# Fitting a helical minibinder to a Kratiovirus minor tail protein

The surface this binder covers on the Kratiovirus minor tail protein is one largely hydrophobic face of a long helix, together with a neighbouring patch of strands and loops that includes the target's N-terminus. The binder has 64 residues and three helices.

Target sequence: MSHEFVMVGRLTLDAAREVVVGVLPKTGDVQTYINGAGGMLTTQKQLTPITPAKANEWAGLLQRAATAAEAISKAHEQYQAAIAAVVGIAQ

Starting binder: PSDRELTAEEIYEKAKDPANVPYLVPYIIRRYRAEGLSDETARRLERAGSAWYEAFVALLAASQ

A model of the two together, with the target as the first chain:
């Protein structure tokens, strides 16, 4: 199985939930998801309020993920264009 | 057993995974040389593939 998600970091939101932030290495997209603590999803439809400190930690994770992902995203686009140019020779 | 060349669709599908770059790029260059692939176009493909593969490896190393 190829690497489909590379975690950049995680943040405990409260006793029940954590956020995980990472990069999809095939495209350079940033992906975030929220787990229940211990893997259980909460039935609440919106998050319990978080402190400003937790909000800043979450923003920091997103920024680090975006920085790491940008090189991949740009290179992926250039590679796809190069492939299309080569394959187009035969068409 | 089959010894056929990949179709364009198969090439595009394999090109979605940066782990395939070390194998796919040399294959494409060898395969399309007979179709008129220039050295310049081949070099552009090699550079783009290397850039993508190196960025992928760097991300994996940083996540360890």
């Amino acid at each position: 199985m190829s690497h489909e998600f590379v975690m950049v970091g995680r943040l405990t939101l409260d006793a029940a939930r954590e956020v995980v932030v990472g990069v999809l290495p095939k495209t350079g997209d940033v992906q975030t998801y929220i787990n229940g603590a211990g893997g259980m999803l909460t039935t609440q439809k919106q998050l319990t309020p978080i402190t400003p400190a937790k909000a800043n930690e979450w923003a920091g994770l997103l920024q680090r993920a975006a920085t790491a992902a940008e090189a991949i995203s740009k290179a992926h686009e250039q590679y796809q264009a190069a492939i299309a140019a080569v394959v187009g020779i035969a068409q | 057993p089959s010894d056929r060349e990949l179709t364009a669709e198969e090439i595009y599908e394999k090109a979605k995974d940066p782990a395939n770059v070390p194998y796919l790029v040399p294959y494409i260059i060898r395969r399309y040389r007979a179709e008129g692939l220039s050295d310049e176009t081949a070099r552009r493909l090699e550079r783009a593939g290397s850039a993508w593969y190196e960025a992928f490896v760097a991300l994996l190393a940083a996540s360890q």

All structures and effects described here come from computation, not measurement. Each variant is made from the working design, meaning the best one so far, and mutations are always in the binder.

## Along the target's long helix

The first variant is Ile28Phe, in binder helix 2, where the isoleucine rests against target Val86. With this mutation, the modelled complex seems more loosely bound. The ring reaches target Ile83 as well, but binder Tyr12 loses target Ile83 and Val87, and binder Val25 loses target Tyr79. The extra bulk may displace its neighbours.

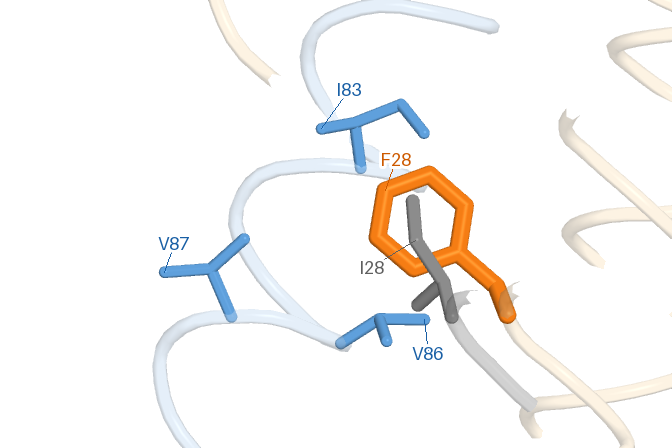
Ile28Phe beside target Ile83, Val86 and Val87, with the old side chain gray, the new one orange and target residues blue. Each close-up shows one of several predicted models, with close polar atoms joined by dashes; only those that persist from model to model count as bonds in the text.

Next come Leu45Phe and Leu60Ile in helix 3. Leu45 sits on target Tyr79, Ala82 and Ile83, and Leu60 on target His3 and Val6. Once both are introduced, the binder is predicted to be neither tighter nor weaker. Phe45 adds target Val86 while Ile60 only grazes its partners, so a gain and a loss may cancel. Neither is kept.

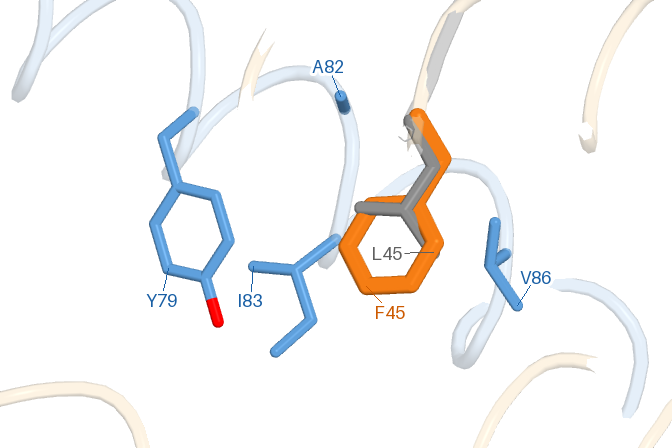
Leu45Phe with target Tyr79, Ala82, Ile83 and Val86.

Gly49Tyr replaces a helix 3 glycine that just brushes target Tyr79. Set against the working design, this variant is computed to be a far weaker binder. No reliable bound arrangement emerges, plausibly because the helices lie too close here to admit a ring.

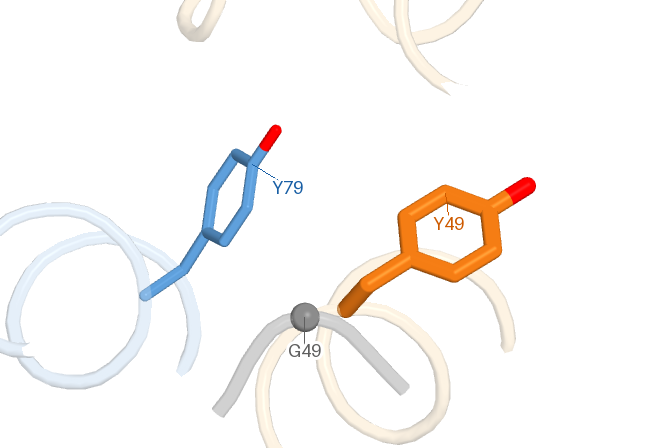
Gly49Tyr with target Tyr79.

Ala8Glu changes a helix 1 residue at the fringe of target Val87 and Gln91, while Leu45Pro replaces the leucine on target Tyr79, Ala82 and Ile83. Adding the pair is expected to make binding much weaker. The binder's placement is again uncertain. Proline inside helix 3 is the natural suspect, since it cannot donate a backbone hydrogen bond, but its effect is not isolated.

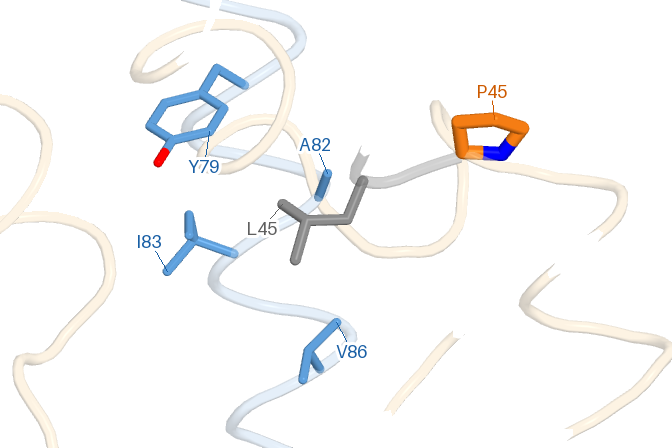
Leu45Pro, laid onto the earlier design's pose, with target Tyr79, Ala82, Ile83 and Val86.

## The middle of binder helix 3

Ala48Leu and Ala55Lys enlarge two alanines, the first touching target Gln78 and Tyr79, the second target Ala71 and Ile72. Predicted affinity goes up, and this becomes the working design. Leu48 lies against target Gln78, Lys55 keeps both of its partners, and binder Trp52 gains a hydrogen bond to the backbone of target Lys26. Longer side chains may fill the interface better, though either mutation could be responsible.

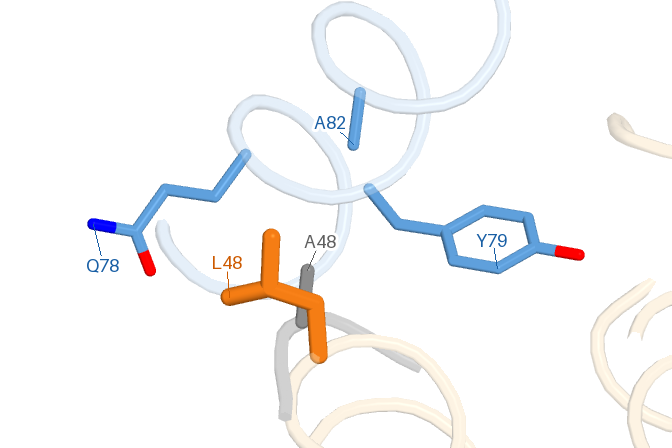
Ala48Leu with target Gln78, Tyr79 and Ala82.

The next variant combines Ala8Pro, Glu35Gln and Lys55Phe. Ala8 skims target Val87 and Gln91, Glu35 in helix 2 skims target Ile89 and Ala90, and Lys55 covers target Ala71 and Ile72. With these three, the predicted complex seems more loosely bound. Pro8 settles on target Val87 and Ile89, Phe55 adds target Ala75, and Gln35 has no lasting contact. Losses elsewhere, including that Trp52 hydrogen bond, may outweigh the new packing.

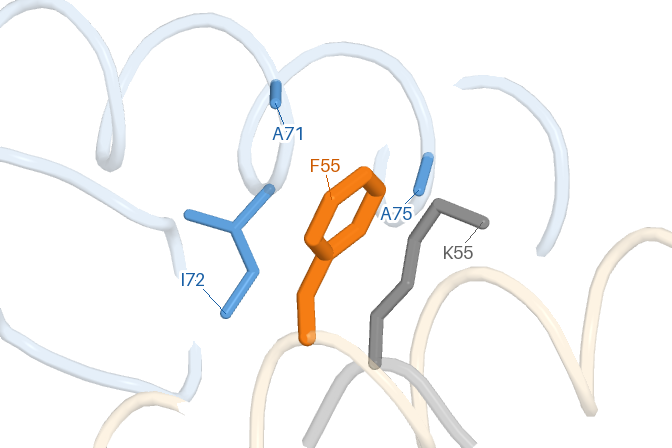
Lys55Phe with target Ala71, Ile72 and Ala75.

Val25Gly and Leu48Thr alter a helix 2 contact with target Tyr79 and a helix 3 contact with target Gln78, respectively. Once they are introduced, modelled binding becomes weaker. Thr48 touches target Gln78, Tyr79 and Ala82, but Gly25 hardly reaches the tyrosine. Lost packing could explain the result, as could the lower helix propensity of both replacements.

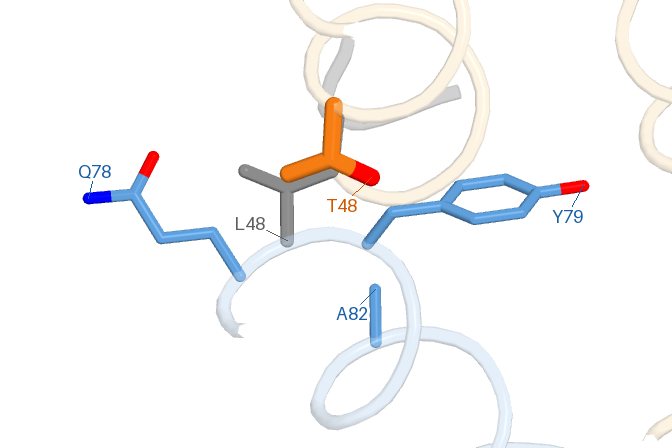
Leu48Thr with target Gln78, Tyr79 and Ala82.

Trp52Phe replaces a ring that lies on target Ala75, His76 and Tyr79 and hydrogen bonds to the target Lys26 backbone. Compared with the working design, this variant is predicted to be a stronger binder, and it is carried forward. Phe52 gives up the hydrogen bond, keeps the three packing partners and adds target Ile72. Binder Ala15 and Ile28 also pick up target Tyr79 and Ile83, respectively, suggesting that the smaller ring lets the helices seat better.

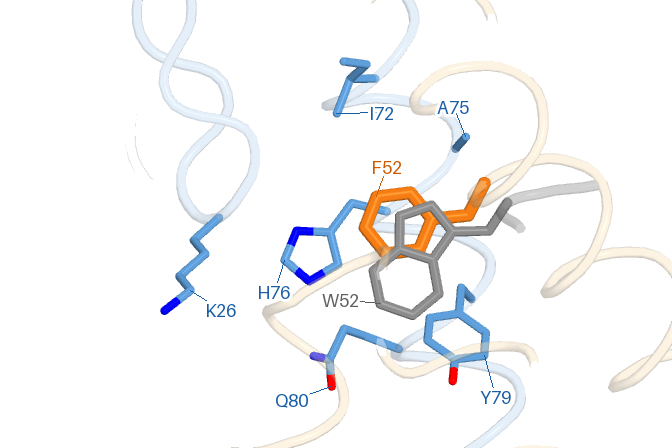
Trp52Phe with target Lys26, Ile72, Ala75, His76, Tyr79 and Gln80.

## The binder's aromatic contacts

Tyr32Val and Phe56Leu act at opposite ends of the interface. Tyr32 in helix 2 covers target Val86, Val87 and Ala90, and Phe56 in helix 3 meets target His3 and Pro25. Adding both mutations is expected to weaken binding greatly. There is no dependable pose from which to read contacts. One or both rings probably help anchor the binder.

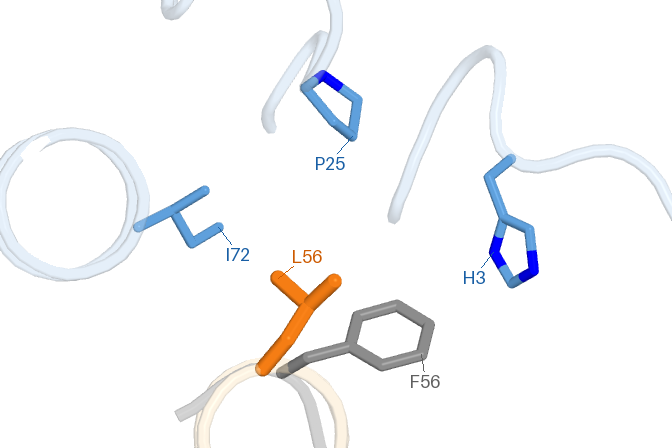
Phe56Leu with target His3, Pro25 and Ile72.

Phe52Thr swaps out the ring nestled among target Ile72, Ala75, His76 and Tyr79. Computed affinity goes down. Thr52 still touches target His76 and Tyr79 and hydrogen bonds to the target Ala75 backbone, but it misses target Ile72. A small polar group apparently cannot replace the ring's hydrophobic surface.

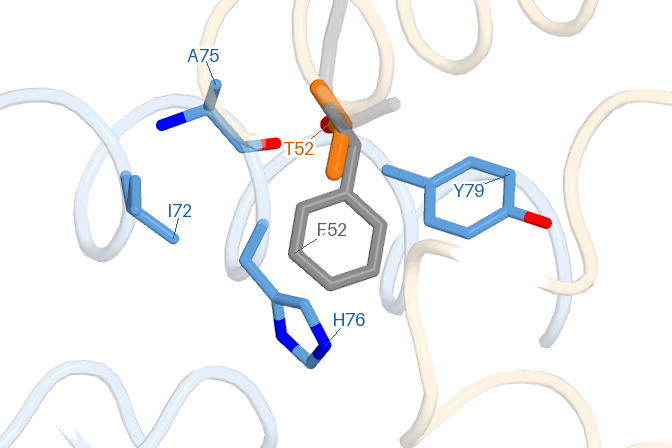
Phe52Thr with target Ile72, Ala75, His76 and Tyr79.

Ala8Pro returns, now with Tyr32Trp and Phe56Ile. The alanine lies near target Val87 and Gln91, the tyrosine on target Val86, Val87 and Ala90, and the phenylalanine on target His3 and Pro25. With this trio, the modelled complex seems far more loosely bound. Pro8 again meets target Val87 and Ile89, Trp32 retains only target Val87, and Ile56 trades target Pro25 for Val6 and Ile72. Poorer fit at 32, 56 or both is plausible, though the proline may contribute.

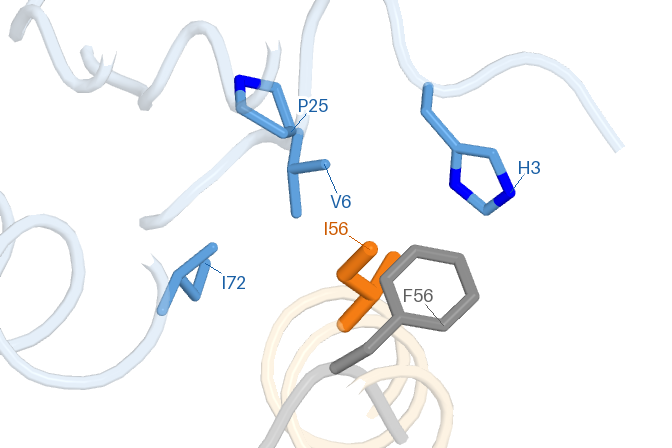
Phe56Ile with target His3, Val6, Pro25 and Ile72.

Phe56His changes only the ring against target His3 and Pro25. Once it is introduced, the design becomes a weaker binder in the prediction. His56 merely grazes target Val6 and Pro25, suggesting that this patch prefers a larger, less polar ring.

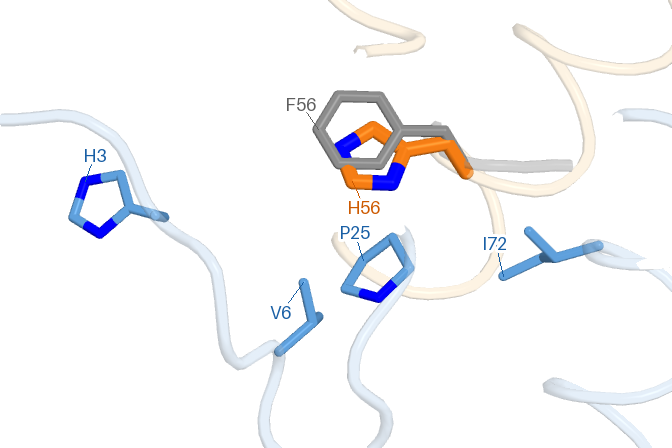
Phe56His with target His3, Val6, Pro25 and Ile72.

## Binder helices 1 and 2 and the interface edges

Val21Asp puts a carboxylate where a helix 2 valine leans on target Tyr79. Set against the working design, the variant is a weaker predicted binder. Asp21 hydrogen bonds to that tyrosine, but this probably does not repay the lost packing and the cost of partly burying a charge.

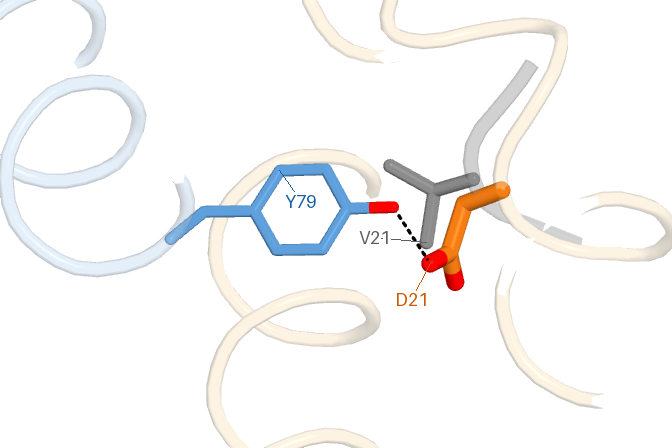
Val21Asp with target Tyr79.

Tyr12Arg, Ala15Gly and Lys16Arg all fall in helix 1. Tyr12 contacts target Ile83 and Ala84, Ala15 contacts target Tyr79, and Lys16 skims target Pro25, Lys26, His76 and Gln80. Adding them is expected to leave binding about the same, and they are not kept. Arg12 and Gly15 make backbone hydrogen bonds to target Gln80, perhaps offsetting their lost packing, while Arg16 stays peripheral.

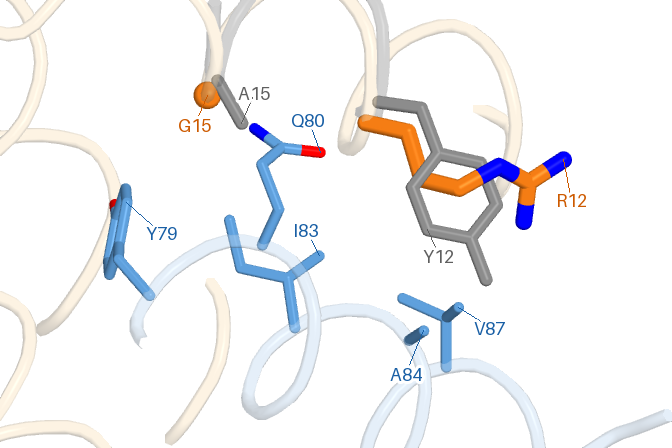
Tyr12Arg and Ala15Gly with target Tyr79, Gln80, Ile83, Ala84 and Val87.

Tyr32Phe removes the hydroxyl from the ring over target Val86, Val87 and Ala90. Predicted affinity is essentially flat, so tyrosine stays. Phe32 touches the same three residues, implying that the ring does the work.

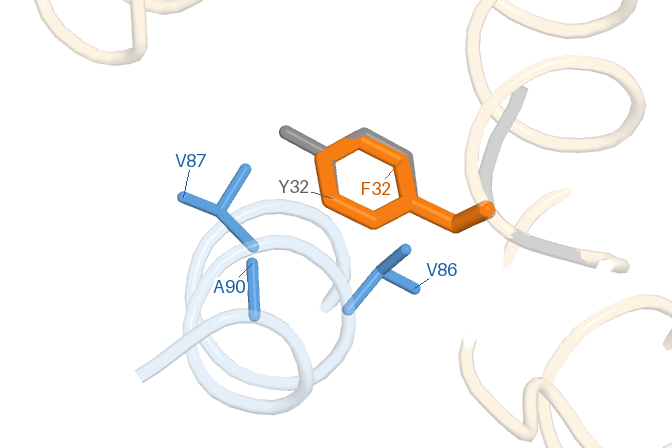
Tyr32Phe with target Val86, Val87 and Ala90.

Val21Pro, Thr41Gln and Phe56Tyr come together. Val21 rests on target Tyr79, Thr41 in helix 3 brushes target Val86, and Phe56 meets target His3 and Pro25. With these mutations, the modelled complex seems more tightly bound, and all three are kept. Pro21 holds on to target Tyr79, and Gln41 only grazes target Ile89. Tyr56 lies against target Ser2 and Pro25 and hydrogen bonds to both the backbone and side chain of target His3, while binder Asp17 engages target Met1 and Ser2. A better grip on the target's N-terminus is a likely reason, although no single mutation can take the credit.

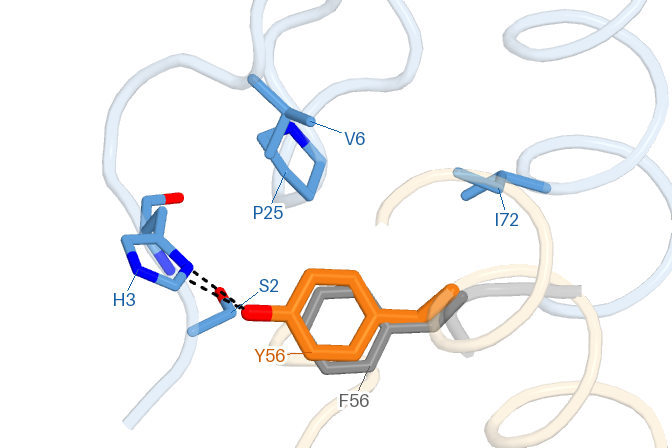
Phe56Tyr with target Ser2, His3, Val6, Pro25 and Ile72.

## The whole interface

That last variant is the best overall and is predicted to bind far better than the start, with a confidently modelled interface. It carries Val21Pro, Thr41Gln, Ala48Leu, Trp52Phe, Ala55Lys and Phe56Tyr.

Final binder: PSDRELTAEEIYEKAKDPANPPYLVPYIIRRYRAEGLSDEQARRLERLGSAFYEKYVALLAASQ

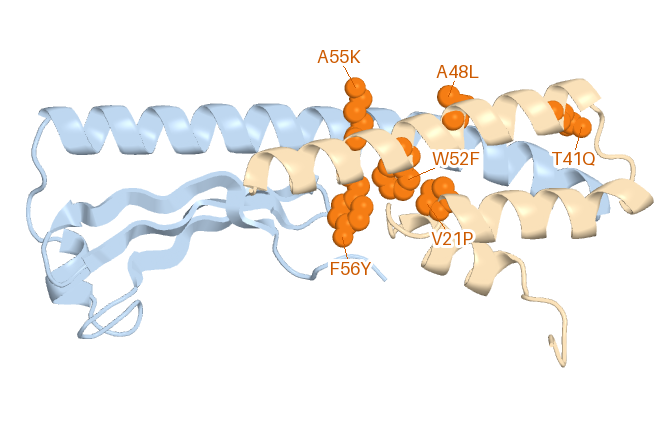
The final complex, with the target pale blue, the binder pale orange and side chains that differ from the start as orange spheres.

The predictions favor continuous hydrophobic cover along the target helix, especially around target Tyr79, Ile83, Val86 and Val87. Binder Val25, Ile28, Leu45 and a nonpolar residue at 21 supply much of it. They also favor three well-sized binder rings: Tyr or Phe at 32, Phe at 52, and Phe or Tyr at 56, where tyrosine can hydrogen bond to target His3. Leu48 and Lys55 are favored as a pair, while helix 1 tolerates some change.

They disfavor extra bulk at binder positions 28 and 49, aspartate at 21, threonine at 52, histidine at 56 and probably proline inside helix 3. On this surface, a new hydrogen bond looks most useful when the packing around it is preserved.